Interviewer: A tryptophan sits among greasy side chains at this site on a Clostridioides helix-turn-helix domain-containing protein, with acidic residues nearby.

The target is: MEIYKIIGNKIREIRKEKGFSTLEVAEYLDLKRSSYLNIECGQRKPTLEQLEKLGIMCNCYWMDFFAASELDDFDSEEEREAYFAIAEDFQNETREKIRKRDSDIKELILEAIKLESTKWSLNKDFLSDKEIEGIYQLVYQNIRIRMDQLKSEKEN

The starting minibinder is: GSLTDEEYDEELEELRRLARQIYEEAKSLAEFFRAFRRYLRRLREARPEDYDDLVYAAMEVFIEALRYRRMLKEARRRQ

Modelled complex:
Amino acid sequence: MEIYKIIGNKIREIRKEKGFSTLEVAEYLDLKRSSYLNIECGQRKPTLEQLEKLGIMCNCYWMDFFAASELDDFDSEEEREAYFAIAEDFQNETREKIRKRDSDIKELILEAIKLESTKWSLNKDFLSDKEIEGIYQLVYQNIRIRMDQLKSEKEN
Amino acid sequence: GSLTDEEYDEELEELRRLARQIYEEAKSLAEFFRAFRRYLRRLREARPEDYDDLVYAAMEVFIEALRYRRMLKEARRRQ
Repeated sequence: MEIYKIIGNKIREIRKEKGFSTLEVAEYLDLKRSSYLNIECGQRKPTLEQLEKLGIMCNCYWMDFFAASELDDFDSEEEREAYFAIAEDFQNETREKIRKRDSDIKELILEAIKLESTKWSLNKDFLSDKEIEGIYQLVYQNIRIRMDQLKSEKEN
Repeated sequence: GSLTDEEYDEELEELRRLARQIYEEAKSLAEFFRAFRRYLRRLREARPEDYDDLVYAAMEVFIEALRYRRMLKEARRRQ
């Protein structure tokens, strides 16, 4: 309860410092803007994954949102390194999961485009790499648009 | 949030006891941080369904420990 208000205030402070709108952050976290606003005001507990994503977005660490100002006063480089090892573990793993998921999705779509193109080509160079990438971008954008529409319909 | 408020408070008290033990045994703040890091990593494997709440409780205790350290540093500076 008290900790949620501390975290929410710190999230708001860092968001404003970095120049992000509440809508931009809500979309990045896959939340309705109202749900995100409840996090900022301390009415809703953010998940650890949401704090890690916020750290990635804001170029800071998930632990910073706990407002541990005492952590700005390290007596040695060894202390500083040991502290940041905690913060980096969590966020680096989340960063890698996002990267891997996006890479896996892209590979599947590219493979599907290449297979489809074999139906149209009498030789192996029917589509250039640039043309394949262009088709990928169209496919991916349409998937995202339709998924966002369906998500909004099911949440409302 | 898989823990009830009562379960969370029980875990928080157990964590306070553990953190005090680690702090008293650690030769440096860096060793305390490394022990804390190992604890968080074990939580993920041992209690995956409660992990989110347990890390929140661990962070409350972690902040309490850092505040205690700052108080000791301020007391030493005044001597």

How do they meet?

Designer: Through the binder's second and third helices, around target Trp62 and Phe66. All structures and outcomes here come from computer prediction, not measurement. Each variant is compared with the template, the best design so far.

Interviewer: Would Ala30His, Phe33Tyr and Val55Trp be worth keeping?

Designer: No, predicted binding declines sharply. Trp55 reaches more target residues, but His30 loses alanine's fit against target Glu78 and Glu79, and Tyr33 shifts to target Ile86 and Phe90. Added bulk may displace the second helix.

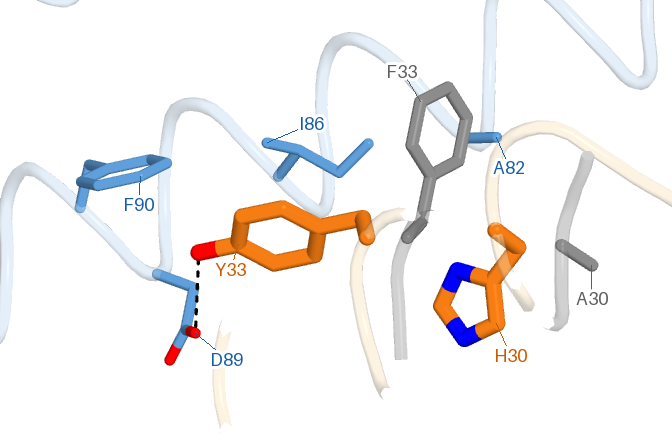
Phe33Tyr and Ala30His overlaid near target Ala82, Ile86 and Phe90, with old side chains gray, new ones orange and target residues blue. Dashes in these pictures mark polar contacts in a single prediction; only those that persist from model to model count as bonds in the text.

Interviewer: What do Leu29Met, Val55Glu, Met59Asn and Lys73Leu do to affinity?

Designer: They greatly reduce predicted affinity, leaving no reliable binding arrangement. Val55 and Met59 cover target Trp62 in the template, so polar replacements probably suit that oily surface poorly.

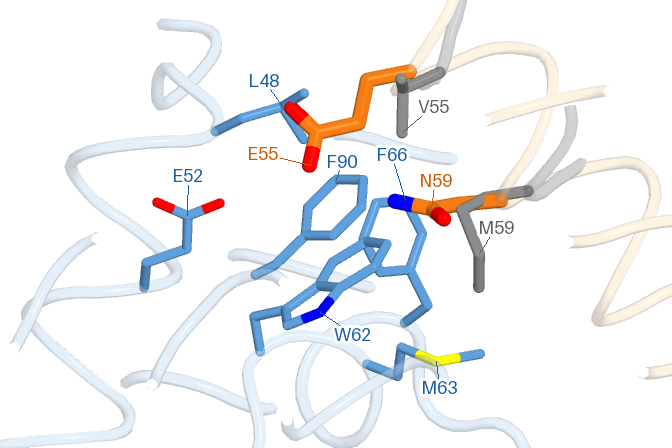
Met59Asn and Val55Glu overlaid near target Leu48, Trp62 and Phe66.

Interviewer: True or false: a variant with Ala30Asn, Arg34His, Asp52Asn and Leu66Met binds like the template?

Designer: False; it is predicted to bind far worse. His34 loses arginine's salt bridge to target Glu78, Asn52 loses the hydrogen bond to target Leu48's backbone, and Met66 only grazes target Leu71.

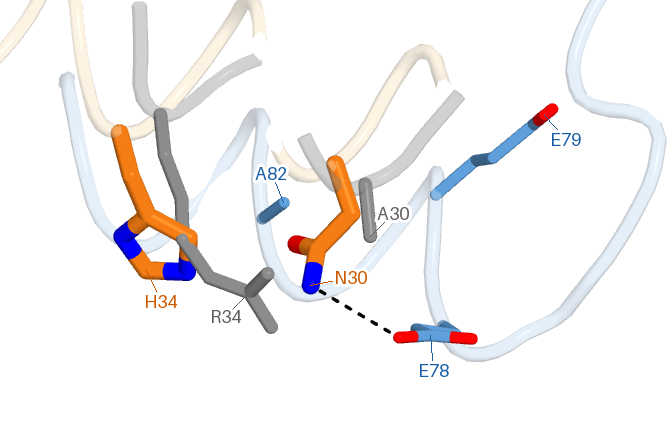
Ala30Asn and Arg34His beside target Glu78 and Glu79.

Interviewer: With Phe33Leu, Arg41Gln and Met59Lys, would binding stay the same?

Designer: No, modelled binding drops steeply, and the binder shifts. Leu33 still finds hydrophobic partners, but Gln41 loses salt bridges to target Asp89 and Glu93. Lys59 abandons target Trp62 and Phe66 and pairs with target Glu52, perhaps pulled by its charge.

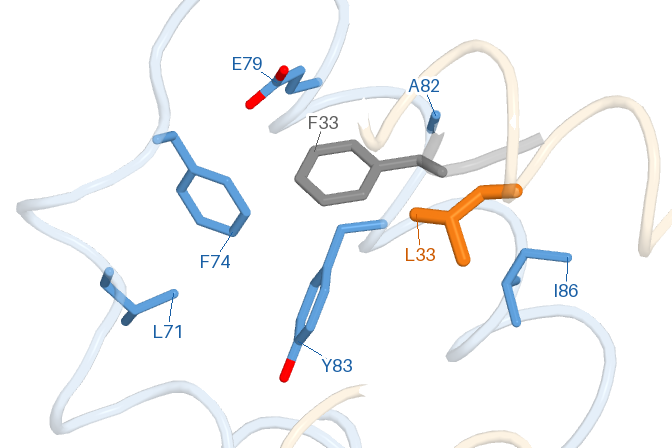
Phe33Leu near target Ala82, Tyr83 and Ile86.

Interviewer: Are Arg34Val, Arg37Glu, Glu60Gly and Lys73Glu worth adopting?

Designer: No, computed binding falls heavily. Salt bridges to target Glu78, Asp89, Asp73 and Asp75 disappear. Glu37 now sits near target Glu93 and Glu73 near target Asp75, where like charges should repel.

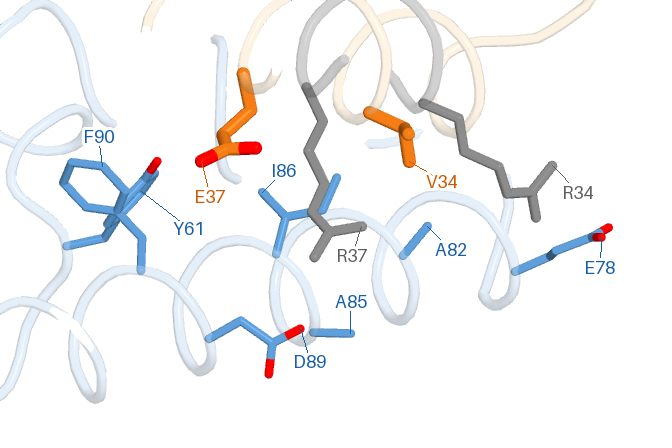
Arg37Glu and Arg34Val near target Glu78, Ile86 and Asp89.

Interviewer: How do Phe33Tyr, Phe36Glu, Tyr56Phe and Arg69Gln affect affinity?

Designer: They lower predicted affinity greatly. Phe56 has no hydroxyl to bond with target Pro46's backbone, Gln69 gives up salt bridges to target Asp75 and Glu79, and Glu36 puts charge against target Ile86.

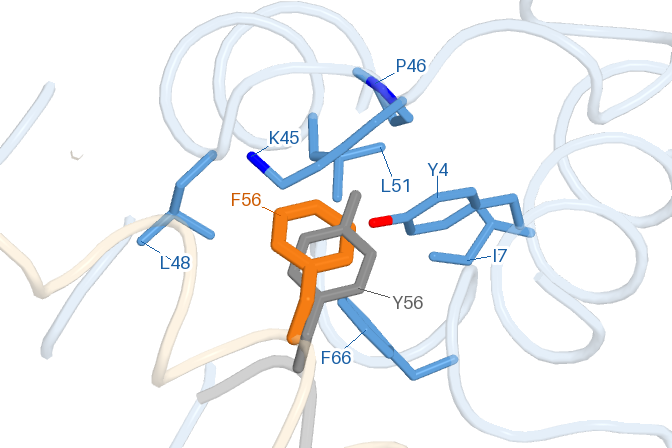
Tyr56Phe among target Ile7, Pro46 and Phe66.

Interviewer: Claim: Leu29Phe, Phe33Ile and Lys73Arg leave binding about equal. True?

Designer: False; predicted binding improves, and this becomes the template. Phe29 still rests on target Glu79, and Arg73 keeps both salt bridges. The smaller Ile33 touches less, while binder Phe36 settles onto target Ile86. The helix may seat better, but no mutation can be credited individually.

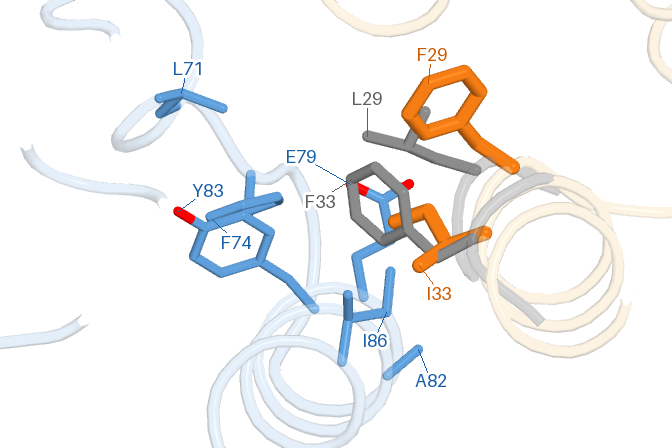
Phe33Ile and Leu29Phe near target Glu79 and Ala82.

Interviewer: If Tyr8Val, Tyr51Phe and Tyr56Phe were the only differences, would binding hold steady?

Designer: No, it is predicted to fall steeply. Position 56 again loses its hydrogen bond to target Pro46, and Phe51 slides from target Phe90 toward Glu93 and Lys97. Position 8 hardly touches the target either way.

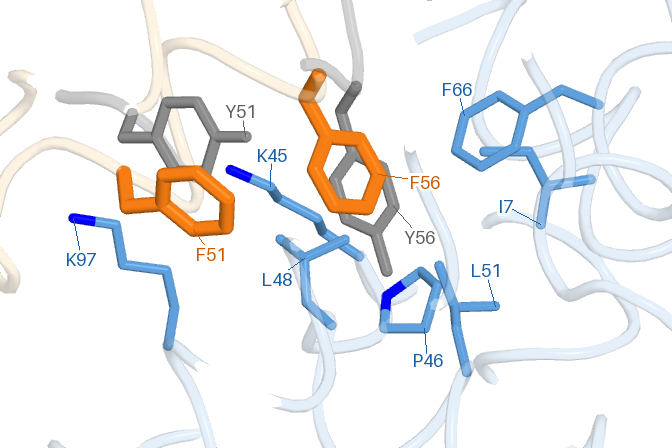
Tyr56Phe and Tyr51Phe overlaid near target Pro46, Leu48 and Lys97.

Interviewer: Would Ala30Asn, Arg37Leu, Met59His and Glu60Leu be worth keeping?

Designer: No, modelled binding is much weaker. Leu37 cannot pair with target Asp89, and Asn30 only brushes target Glu78 and Glu79. His59 retains methionine's neighbours, though a polar ring may suit them less, and Leu60 still meets target Ile3.

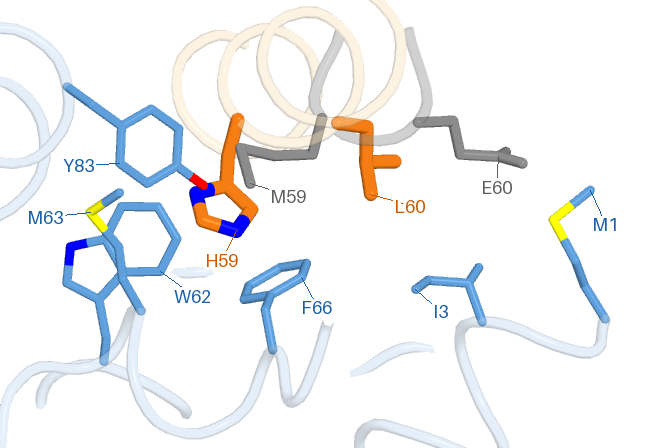
Met59His and Glu60Leu near target Ile3, Trp62 and Phe66.

Interviewer: What do Lys27Arg, Ile33Leu, Tyr51Phe and Phe62Tyr do to affinity?

Designer: They raise predicted affinity, giving a new template. Leu33 lies against target Ala82, Tyr83 and Ile86, a more hydrophobic set than before. Tyr62 moves from target Leu71 and Tyr83 to Met63 and Phe66. Phe51 keeps target Leu48 and Phe90, while Arg27 makes no lasting contact.

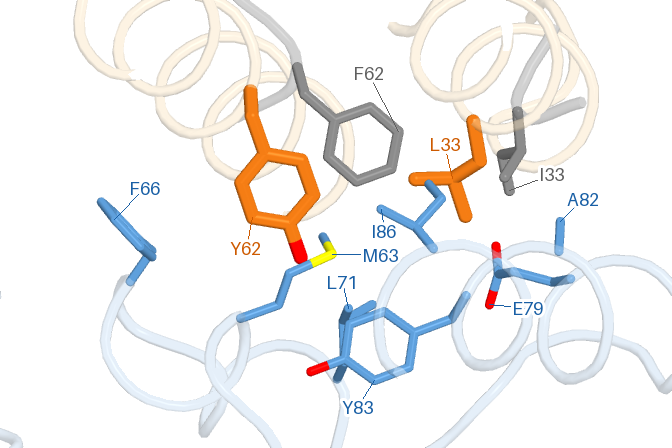
Ile33Leu and Phe62Tyr near target Met63, Phe66, Tyr83 and Ile86.

Interviewer: True or false: Arg41Gln, Tyr56Phe and Ala57Asp make little difference?

Designer: False; predicted binding is worse. Positions 41 and 57 have little or no target contact in this template, so suspicion falls on Phe56, which loses target Ile3, Tyr4 and the Pro46 hydrogen bond.

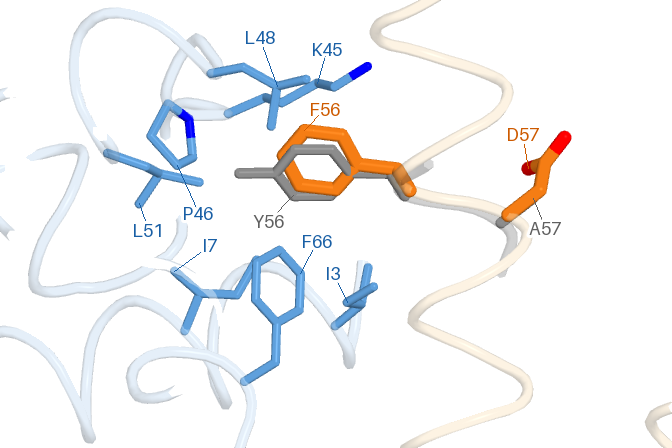
Tyr56Phe and Ala57Asp overlaid near target Ile3, Ile7 and Pro46.

Interviewer: Would binding be unchanged with Arg37Val, Leu40Val, Asp53Tyr and Ile63Leu?

Designer: No, computed binding decreases greatly. Salt bridges to target Asp89 and Lys45 go, and the shorter Val40 no longer reaches target Trp62 or Phe90. Leu63 adds target Ile6, apparently too little to compensate.

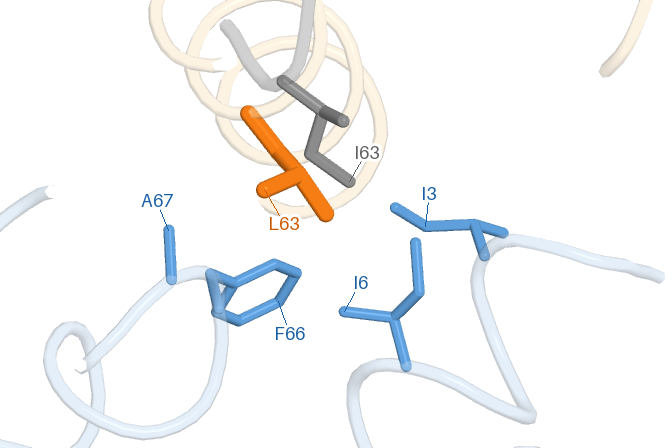
Ile63Leu beside target Ile3 and Ile6.

Interviewer: Are Phe29Tyr, Phe36Tyr and Glu60Lys worth adopting?

Designer: No, predicted binding declines sharply. Tyr29 loses target Leu71, and Tyr36 scarcely meets target Ile86, while Lys60 keeps target Ile3. The added hydroxyls may be awkward beside hydrophobic partners.

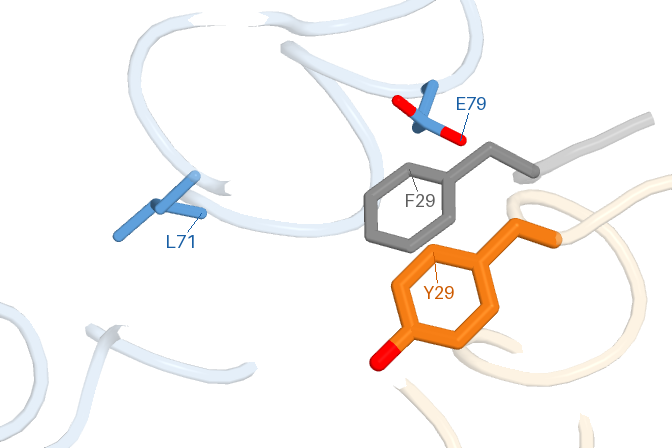
Phe29Tyr near target Leu71 and Glu79.

Interviewer: How does affinity respond to Leu40Arg, Phe51Trp, Val55Ile and Arg69Asn?

Designer: The prediction is a large reduction. Ile55 gains hydrophobic contacts, but Arg40 and Trp51 both leave target Phe90. Asn69 seems too short for arginine's network: backbone hydrogen bonds to target Glu70 and Asp73, and salt bridges to Asp75 and Glu79.

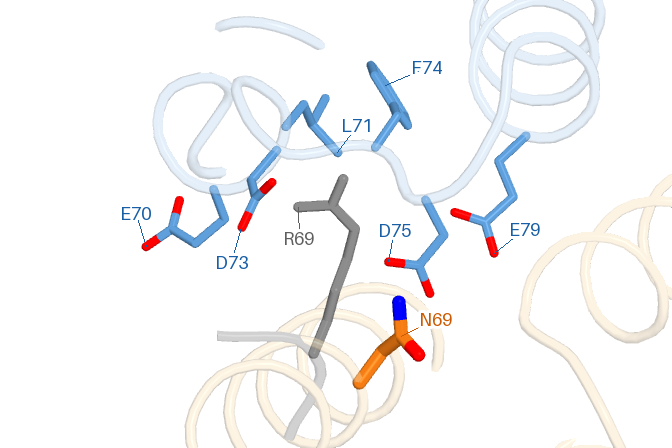
Arg69Asn near target Glu70, Asp73, Asp75 and Glu79.

Interviewer: Claim: a variant with Arg37Glu, Met59Gly, Glu60Arg and Arg73Lys matches the template. True?

Designer: False; predicted binding is far worse, with no dependable placement. Glu37 would face target Asp89 with the same charge, and Gly59 would leave target Trp62 and Phe66 less covered.

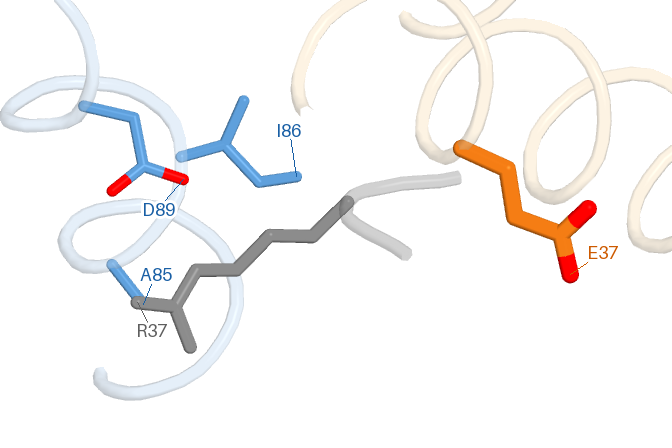
Arg37Glu overlaid near target Ala85, Ile86 and Asp89.

Interviewer: With only Leu33Phe, Phe51Tyr and Tyr62Phe, would binding stay the same?

Designer: No, predicted binding decreases. Phe33 trades target Ile86 for Glu79, Phe62 leaves target Met63 and Phe66, and Tyr51 keeps the same partners. These reversions spare Arg27, suggesting the earlier gain lies within this trio.

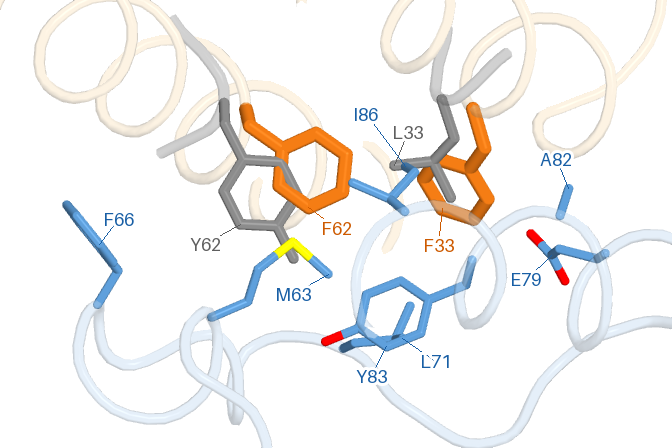
Leu33Phe and Tyr62Phe near target Phe66, Glu79 and Tyr83.

Interviewer: Would Ala30Glu, Asp52Met, Asp53Glu and Met59Ile be worth keeping?

Designer: No, modelled binding drops heavily, and the docking becomes uncertain. Glu30 would meet acidic target Glu78 and Glu79, and Met52 lacks aspartate's hydrogen-bonding group. Branched Ile59 may fit target Trp62 less well than flexible methionine.

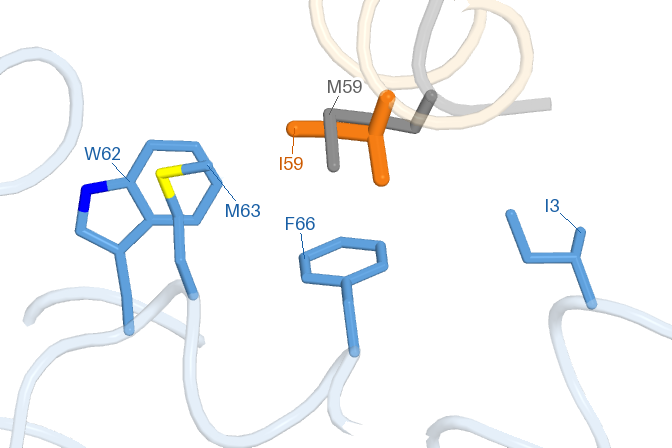
Met59Ile near target Trp62, Met63 and Phe66.

Interviewer: What do Tyr56Phe, Met59Gln and Arg67Asp do to affinity?

Designer: They cut predicted affinity severely, and no convincing complex emerges. Arg67 has no stable target contact in the template, so the likelier causes are the missing hydroxyl at 56 and a polar amide against target Trp62 and Phe66.

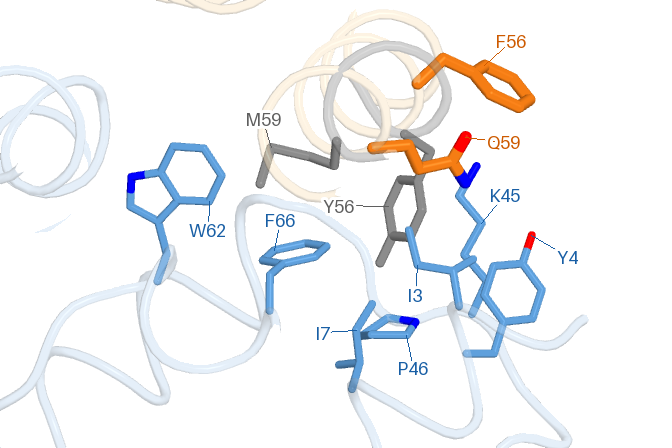
Tyr56Phe and Met59Gln overlaid near target Pro46, Trp62 and Phe66.

Interviewer: True or false: Ala30Gln, Leu40Glu and Arg70Ile leave binding about equal?

Designer: False; predicted binding is much worse, again without a trustworthy arrangement. Glu40 would bring charge to target Trp62 and Phe90, Ile70 cannot form arginine's salt bridge to target Glu70, and Gln30 may crowd its site.

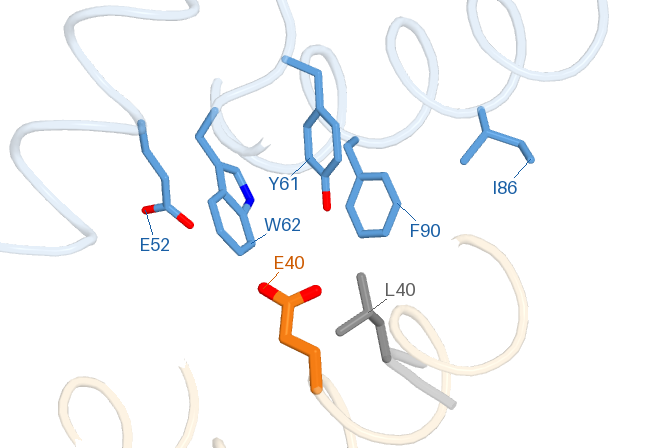
Leu40Glu near target Trp62 and Phe90.

Interviewer: Which design comes out best?

Designer: The template carrying Lys27Arg, Leu29Phe, Phe33Leu, Tyr51Phe, Phe62Tyr and Lys73Arg. It is predicted to bind better than the start, with a confidently modelled interface.

Its sequence is: GSLTDEEYDEELEELRRLARQIYEEARSFAEFLRAFRRYLRRLREARPEDFDDLVYAAMEVYIEALRYRRMLREARRRQ

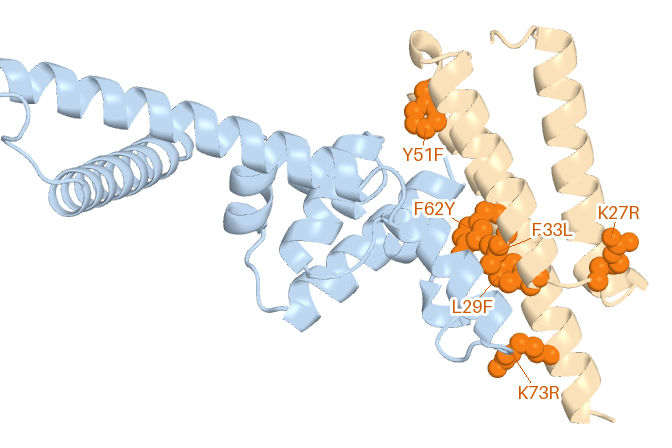
The final complex, target pale blue and binder pale orange, with side chains that differ from the start as orange spheres.

Interviewer: What does this target want from a binder?

Designer: Mutations always come in groups here, so individual preferences are inferences. The predictions favor a hydrophobic centre: binder Met59 on target Trp62 and Phe66, with Tyr62 alongside, and binder Leu40 and Phe51 on target Phe90. Binder Leu33 and Phe36 cover target Ile86, Phe29 meets target Leu71, and position 30 stays small.

Around that, they favor binder Tyr56 and Asp52 hydrogen bonding to the target backbone, Asp53 pairing with target Lys45, and arginines at binder positions 34, 37, 69, 70 and 73 facing target acids. They disfavor replacing Met59, removing Tyr56's hydroxyl, enlarging Ala30, putting charge on the hydrophobic centre, or setting acids against the target's own.